# Side-chain swaps in an antibody Fv against a general stress protein

The target is General stress protein FMN-binding split barrel domain-containing protein.

Target sequence: MHLKEKIATIIQGQRTGVLSTVRNDKPHSAFMMFFHEDFVLYVATDRNSKKITDIKKNSNVHVLLGREGKKLDEDYIEVEGIASIEEDQTLKNKFWTNSLKRWLLGAEDPNYVLIKINPDTIYYIDSAGTTEPEFLRL

Starting Fv, numbered sequentially along each chain: VH: EVKLVESEGGLVQPGSSMKFSCTASGFIFSHYMMAWVRQVPGKGLEWVANISAVDGLTDYLDSLKSRFIISRDNAKNILYLQMSSLKSEDTATYYCARKAFPEDPEYWGQGTTLTVSS VL: DIVMTQSQKFMSTSVGDRVSVTCKASQNIDDNLAWYQQKPGQSPKALIYSASLRESGVPDRFTGSGSGTDFTLTINNVQSEDLAYFCQQSDTSPFTFGGGTKLEIK

Co-folded model of the target and the binder:
Amino acid sequence: MHLKEKIATIIQGQRTGVLSTVRNDKPHSAFMMFFHEDFVLYVATDRNSKKITDIKKNSNVHVLLGREGKKLDEDYIEVEGIASIEEDQTLKNKFWTNSLKRWLLGAEDPNYVLIKINPDTIYYIDSAGTTEPEFLRL
Amino acid sequence: EVKLVESEGGLVQPGSSMKFSCTASGFIFSHYMMAWVRQVPGKGLEWVANISAVDGLTDYLDSLKSRFIISRDNAKNILYLQMSSLKSEDTATYYCARKAFPEDPEYWGQGTTLTVSS
Amino acid sequence: DIVMTQSQKFMSTSVGDRVSVTCKASQNIDDNLAWYQQKPGQSPKALIYSASLRESGVPDRFTGSGSGTDFTLTINNVQSEDLAYFCQQSDTSPFTFGGGTKLEIK
Repeated sequence: MHLKEKIATIIQGQRTGVLSTVRNDKPHSAFMMFFHEDFVLYVATDRNSKKITDIKKNSNVHVLLGREGKKLDEDYIEVEGIASIEEDQTLKNKFWTNSLKRWLLGAEDPNYVLIKINPDTIYYIDSAGTTEPEFLRL
Repeated sequence: EVKLVESEGGLVQPGSSMKFSCTASGFIFSHYMMAWVRQVPGKGLEWVANISAVDGLTDYLDSLKSRFIISRDNAKNILYLQMSSLKSEDTATYYCARKAFPEDPEYWGQGTTLTVSS
Repeated sequence: DIVMTQSQKFMSTSVGDRVSVTCKASQNIDDNLAWYQQKPGQSPKALIYSASLRESGVPDRFTGSGSGTDFTLTINNVQSEDLAYFCQQSDTSPFTFGGGTKLEIK
């Protein structure tokens, strides 16, 4: 299977992963629900969240996606990219899910924003024990 | 360090009105969606209403919407529940709650008891 | 309204045991389920959100599982007496609770 297809398979659907940001010169990581368009990733959050503050100060982010901590035999990807804040209502409606009702009233809640992650490099890590990960530069 | 303190409860007659307040401290109140949940003797826990952090958009249990008003004062860090036309079935312990926020957990106050009895 | 059913109102157990509390939704709620613990005379404390994710500060002896309509809270190394456990769905307003399960610890 071609590398792009392997990466796309991991990205498909709405998946829980880890978003890491820089906060006061240190990494901070949190589990997030990811959405996508092609290789561009999105995270739904509240505009007042700490991750939004982090990204405004330093837009460099890292994403770990494909292994949800339940099975060590799953392939996964690491994404190095640049984050920005996306407020387009059409995209917000597209990515709305009822799991966001934990802290947002609905897709039109003015606190609802997306973190848009434009990948620079995507590494593919094979569970079969490959010592040199494949990668895609974008 | 997070604290949510509901105002004193009471015993009232059917048809009365009552207003609960919930004073918040230890967090940035204006960032969080807030809620009222009640614990009804014999029926258990019942969600009453949510209120959005900034614009005050609200969502209510439909059966209560005509009689109960959730509101907030972000300058004073106070959540309110205005209750009117009270009925015996409104007898419950009322909890103020801070809903979860990305990276922050849900937190509940200690509760305050309303008794509606003739 | 989505009905949340906890079929066991009471469960007898002993300190150190492993016990499972079940919750069934009347329709698919995906993973939009929370678990709460309540001690006598105290307010509920959130334990689990999104069916399986522990709230900050909750010990790993509490484990949530399930999706769709059938959910389980597993409690390893049972401690304390007279604890009640409630589920709540957060998928569709009104955000309904289960009737609760009380552990009777011997």

Nothing here was measured; the structures and the effects on binding are all computed predictions.

## Heavy-chain M33F

Heavy-chain Met33, in CDR-H1, lies against the target's Trp103, Leu104 and Leu105. Grafting M33F onto the starting design, our first parent, greatly loosens its predicted grip.

The candidate finds no reliable binding orientation, so there are no new contacts to read. Possibly a rigid ring cannot follow this target loop as flexible methionine does. Met33 stays.

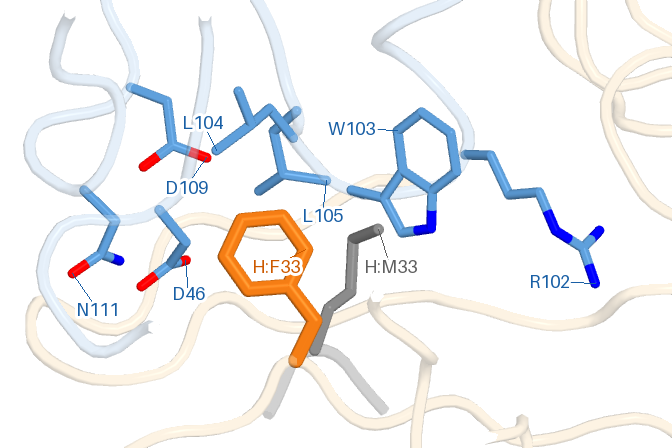
Heavy-chain M33F near target Trp103, Leu104 and Leu105, with the old side chain gray, the new one orange and target residues blue. Only one of the repeated predictions is pictured each time, with dashes for its possible hydrogen bonds; a bond that most other predictions lack is treated as absent in the text.

## Heavy-chain A100S

Heavy-chain Ala100, in CDR-H3, only grazes target Arg102 and Trp103. After A100S, the predicted affinity is about the same.

The serine hydrogen-bonds to Arg102, while heavy-chain Glu103 reaches target Lys51 and heavy-chain Asp104 pairs with target Lys50. These polar contacts may only repay the cost of shedding water. The parent is retained.

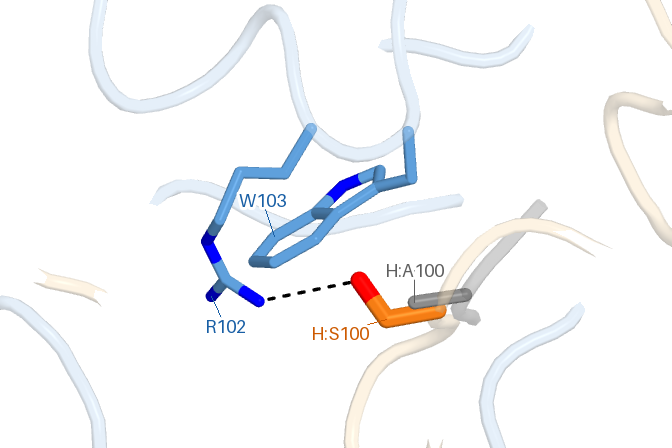
Heavy-chain A100S beside target Arg102 and Trp103.

## Light-chain Y49S

Light-chain Tyr49, a framework residue, rests against target Arg102. With Y49S installed, the Fv is expected to be an inferior binder.

Serine makes a hydrogen bond to Arg102, but the ring's packing is gone, and heavy-chain Pro102 leaves target Asp46. A broad aromatic surface seems worth more here than a small polar group, and the tyrosine is kept.

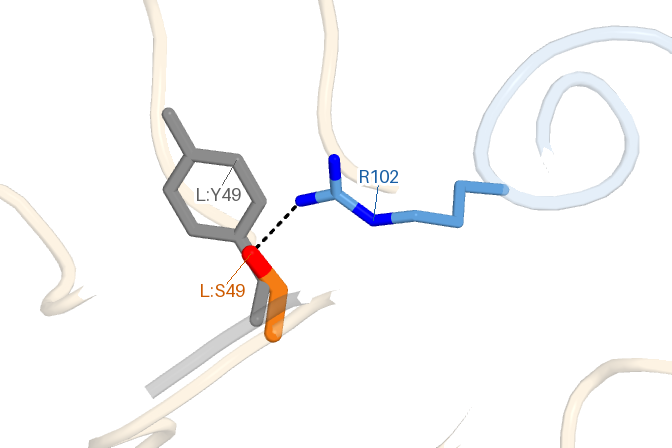
Light-chain Y49S beside target Arg102.

## Heavy-chain H31N

Heavy-chain His31, in CDR-H1, leans on target Asn48. Grafting H31N onto the parent leaves its modelled grip essentially unchanged.

Asparagine preserves the contact and adds a hydrogen bond to Asn48. Either polar side chain apparently suits this loop residue, and the swap is not carried forward.

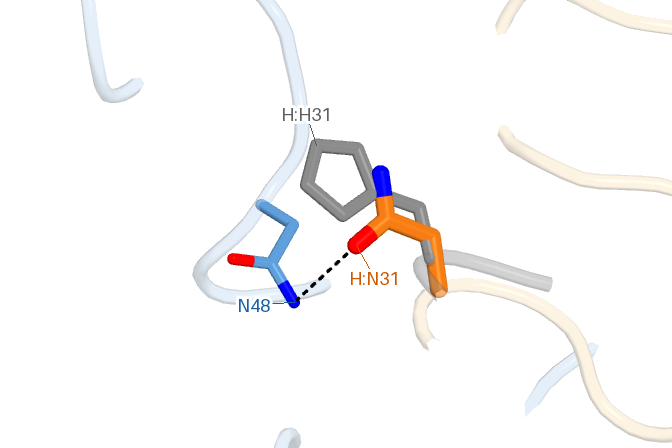
Heavy-chain H31N beside target Asn48.

## Heavy-chain M33L and light-chain N32Y

Heavy-chain Met33 covers target Trp103 through Leu105, while light-chain Asn32, in CDR-L1, touches target Ser99 and hydrogen-bonds to its backbone. After M33L and N32Y together, the predicted affinity is much lower.

No dependable complex emerges, and the blame cannot be divided. Both candidates lacking Met33 end this way, which hints that its unbranched shape matters, though the bulky tyrosine could also be responsible. Neither swap is kept.

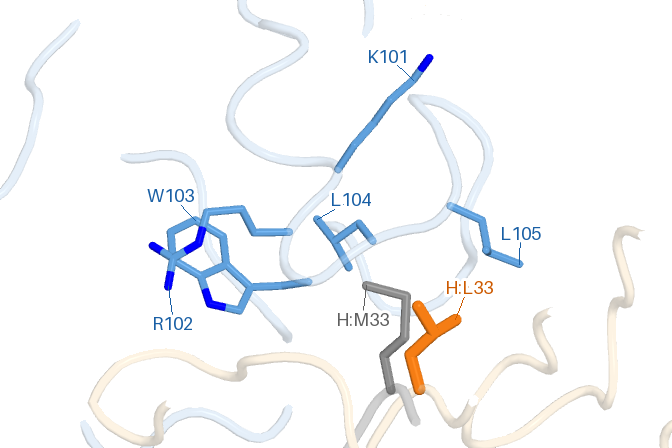
Heavy-chain M33L near target Trp103, Leu104 and Leu105.

## Heavy-chain V54T and D55A

In CDR-H2, heavy-chain Val54 brushes target Asn111, and Asp55 just reaches target Pro110. With V54T and D55A installed, the Fv is predicted to be a superior binder and becomes the parent.

Thr54 settles against Pro110, and Ala55 has no lasting target contact. Heavy-chain Pro102 and light-chain Asn32 lose their packing against target Asp46 and Ser99, respectively. Removing a carboxylate near the target's acidic Glu108 and Asp109 may help, as may the threonine contact, but neither swap is tested alone.

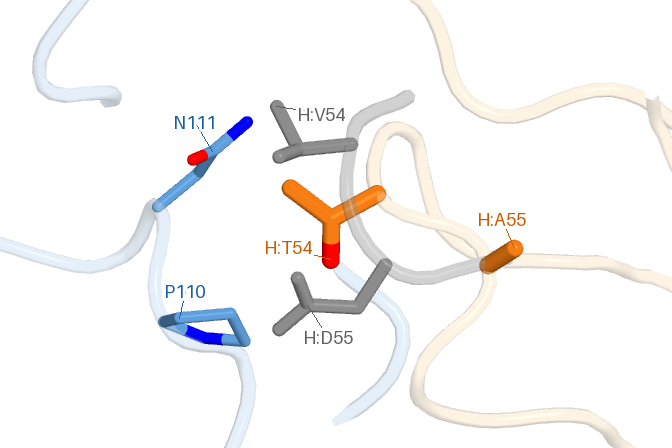
Heavy-chain V54T and D55A beside target Pro110 and Asn111.

## Heavy-chain F101I

Heavy-chain Phe101, in CDR-H3, lies across target Asp46, Asn48 and Ser49. Grafting F101I onto the parent improves its predicted grip, and the swap is adopted.

Isoleucine holds on to Asp46 and Asn48. Heavy-chain Glu103 gains contact with target Ala30 and the Lys51 backbone, and heavy-chain Asp104 forms a salt bridge with target Lys50, although heavy-chain Thr54 leaves Pro110. The benefit may come from how the surrounding CDR-H3 loop settles.

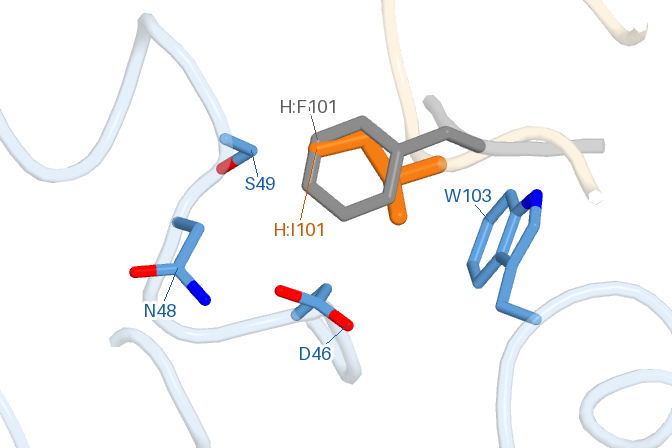
Heavy-chain F101I among target Asp46, Asn48, Ser49 and Trp103.

## Light-chain S50W

Light-chain Ser50, in CDR-L2, makes only glancing contact with target Arg102. After S50W, the computed affinity is higher, and this candidate takes over as parent.

The tryptophan spreads across the target's Met33, Ser99, Arg102 and Trp103 and hydrogen-bonds to the Ser99 backbone. An indole offers both a wide nonpolar face and an NH donor, so it probably fills space that serine left empty. That appears to outweigh the lost packing of light-chain Asp91 against target Asn98.

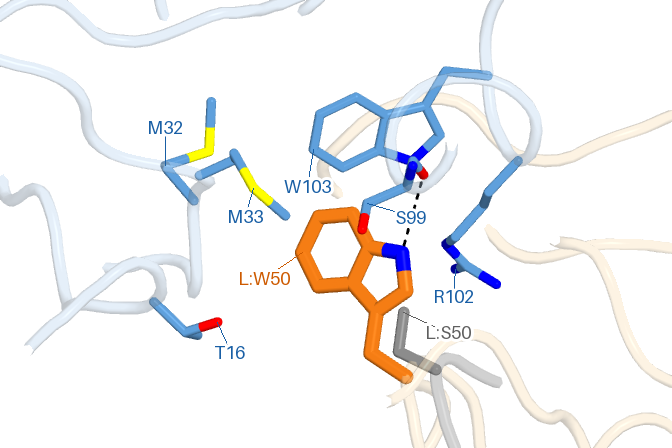
Light-chain S50W among target Met33, Ser99, Arg102 and Trp103.

## Heavy-chain I101F and P105S

Heavy-chain Ile101 touches target Asp46 and Asn48, whereas Pro105, further along CDR-H3, has no persistent target contact. With I101F and P105S installed, the model predicts a superior binder, and both swaps pass into the parent.

The restored phenylalanine sits differently, against target Thr45, Asp46, Trp103 and Leu104. The backbones of heavy-chain His31 and Ala100 gain hydrogen bonds to target Asn111 and Trp103, respectively. Against that, heavy-chain Ser52 and Pro102 lose some packing, and heavy-chain Lys99 approaches the like-charged target Arg102.

Since isoleucine beat phenylalanine earlier, context seems decisive. Removing the proline may let the loop seat the ring on more hydrophobic ground, but P105S is never isolated, and light-chain Trp50 has arrived in the meantime.

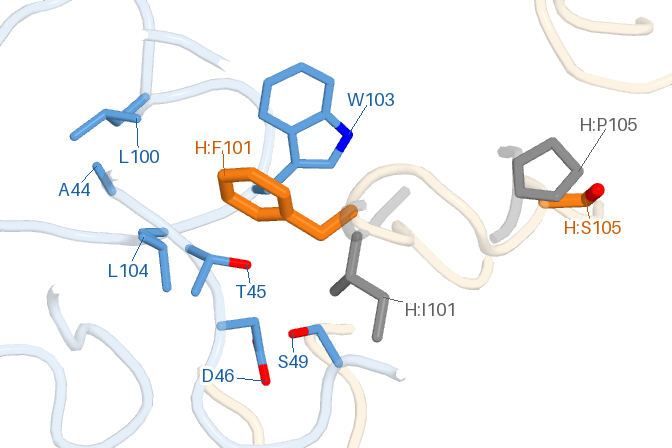
Heavy-chain I101F and P105S with target Thr45, Asp46, Trp103 and Leu104.

## Light-chain D31Y

Light-chain Asp31, in CDR-L1, forms a salt bridge with target Arg15. Grafting D31Y onto the parent leaves its predicted grip much as it was.

Tyrosine lies against target Arg15, Thr16 and Met33. Light-chain Asp30 takes over the salt bridge, and light-chain Ser52 hydrogen-bonds to target Lys70. It looks like an even trade, and the parent stands.

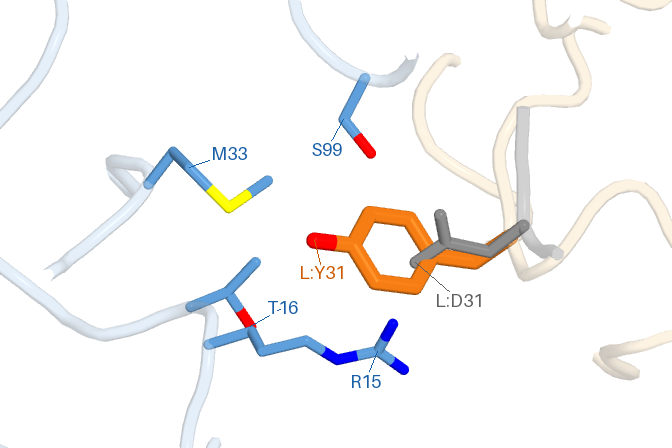
Light-chain D31Y beside target Arg15, Thr16 and Met33.

## Heavy-chain F101W and light-chain W50V

Heavy-chain Phe101 contacts target Thr45, Asp46, Trp103 and Leu104, while light-chain Trp50 now covers target Met32, Met33, Ser99 and Trp103. After F101W and W50V, the modelled affinity is far lower.

Trp101 keeps the phenylalanine's partners and adds target Ala44, but Val50 scarcely reaches Trp103 and loses the Ser99 hydrogen bond. Stripping out the light-chain indole is the likelier cause, although crowding by Trp101 cannot be excluded. Both swaps are dropped.

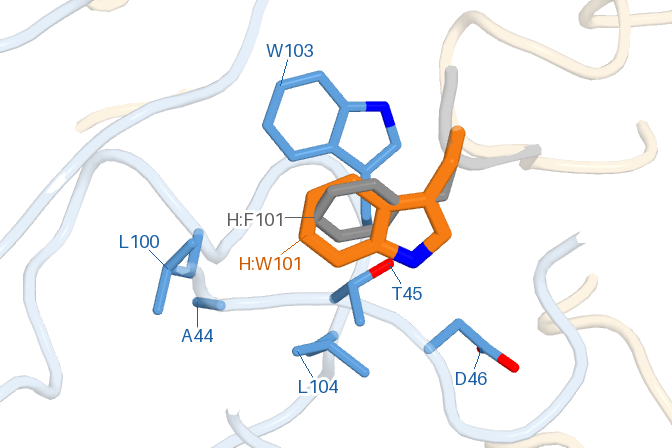
Heavy-chain F101W among target Ala44, Thr45, Asp46, Trp103 and Leu104.

## Heavy-chain L57I and light-chain L53I

Heavy-chain Leu57, in CDR-H2, meets target Leu105 and Asp109, and light-chain Leu53, in CDR-L2, meets target Phe31. With L57I and L53I installed, the Fv is expected to be a roughly equivalent binder.

Each isoleucine keeps the same partners, suggesting that these sites tolerate a shift in branching. The parent is unchanged.

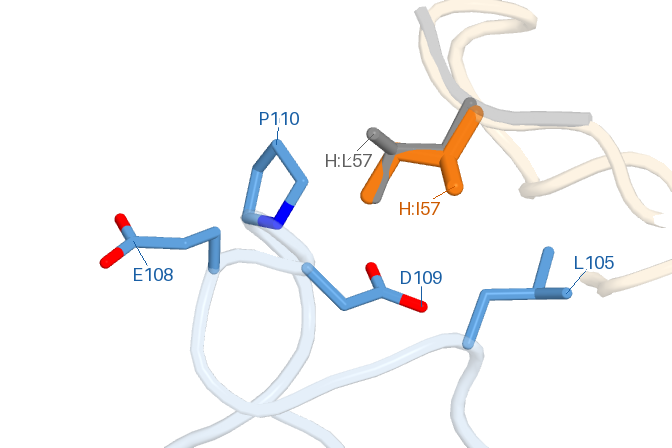
Heavy-chain L57I beside target Leu105 and Asp109.

## Light-chain L53I

Here only light-chain Leu53, the neighbour of target Phe31, changes. Grafting L53I onto the parent makes little difference to its predicted grip.

Isoleucine again rests on Phe31, and the result argues against two opposing effects cancelling in the previous candidate. Leucine stays.

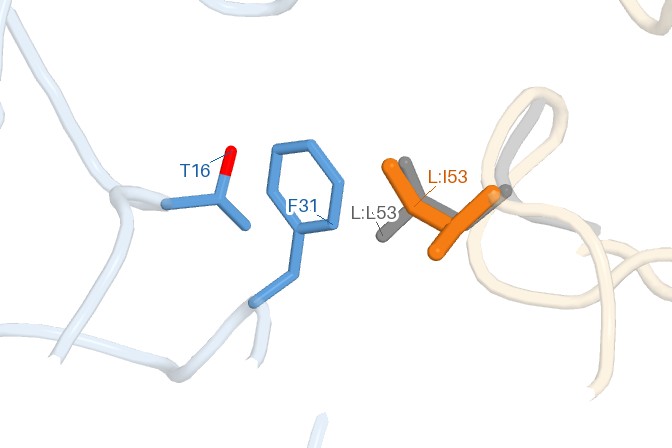
Light-chain L53I beside target Thr16 and Phe31.

## Heavy-chain N50D

Heavy-chain Asn50, in CDR-H2, sits against target Leu105. After N50D, the computed affinity is about the same.

Aspartate has nearly the same shape and keeps that contact, so size may matter more than charge here. The swap is not adopted.

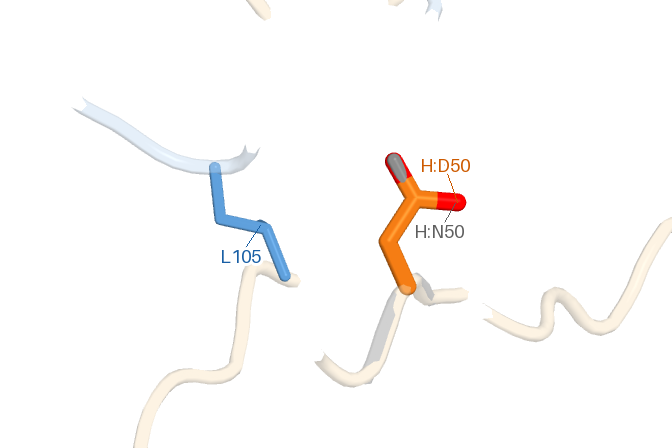
Heavy-chain N50D beside target Leu105.

## Heavy-chain N50G and S52I

Heavy-chain Asn50 touches target Leu105, and nearby Ser52 skims target Leu105 and Asp109. With N50G and S52I installed, the Fv is predicted to be a far inferior binder.

Gly50 loses touch with the target. Ile52 reaches Leu105 and Pro110, but heavy-chain Leu57 comes away from Leu105 and Asp109, and new contacts between heavy-chain Glu103 and target Lys51 do not compensate. Glycine may leave a cavity, isoleucine may displace Leu57, or both. Neither is kept.

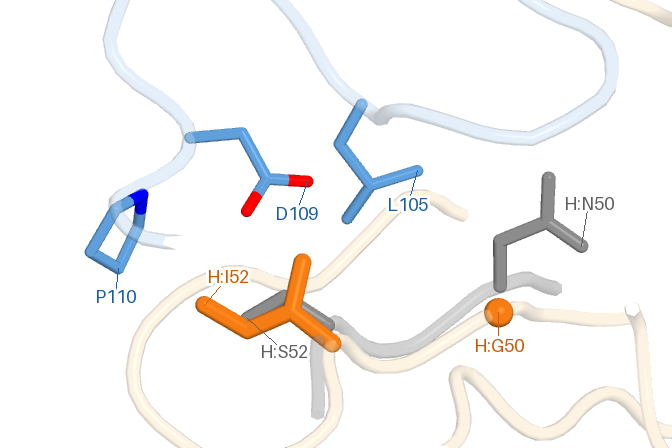
Heavy-chain N50G and S52I near target Leu105, Asp109 and Pro110.

## The design carrying heavy-chain V54T, D55A and P105S and light-chain S50W

The best design overall is the parent formed by I101F and P105S, with heavy-chain position 101 back at its original phenylalanine. It is predicted to bind far better than the start, and its interface is modelled with confidence.

Final sequence: VH: EVKLVESEGGLVQPGSSMKFSCTASGFIFSHYMMAWVRQVPGKGLEWVANISATAGLTDYLDSLKSRFIISRDNAKNILYLQMSSLKSEDTATYYCARKAFPEDSEYWGQGTTLTVSS VL: DIVMTQSQKFMSTSVGDRVSVTCKASQNIDDNLAWYQQKPGQSPKALIYWASLRESGVPDRFTGSGSGTDFTLTINNVQSEDLAYFCQQSDTSPFTFGGGTKLEIK

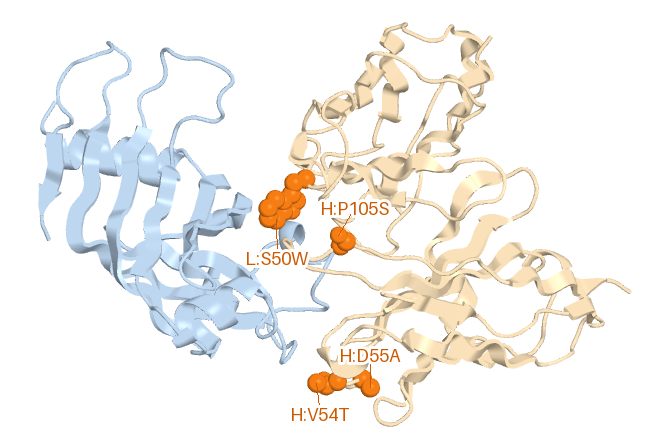
The whole final complex, with the target pale blue, the binder pale orange and side chains that differ from the start as orange spheres.

The predictions favor a binder that wraps the target's Asn98 to Leu105 stretch in aromatic and aliphatic side chains. On the heavy chain, that means flexible Met33, Phe101 in the company of Ser105, and leucine or isoleucine at 57. On the light chain, it means Tyr49 and a large, hydrogen-bonding Trp50. Acidic residues complete the modelled interface: heavy-chain Glu103 pairs with target Arg23 and Lys51, heavy-chain Glu106 with target Arg102, and light-chain Asp31 with target Arg15. Near target Pro110, heavy-chain Thr54 and Ala55 are favored as a pair.

The predictions discourage shrinking the light-chain aromatics, replacing heavy-chain Met33, or combining glycine at heavy-chain 50 with isoleucine at 52. They show little return for simply adding a hydrogen bond, and favor preserving broad, well-fitted packing around target Trp103.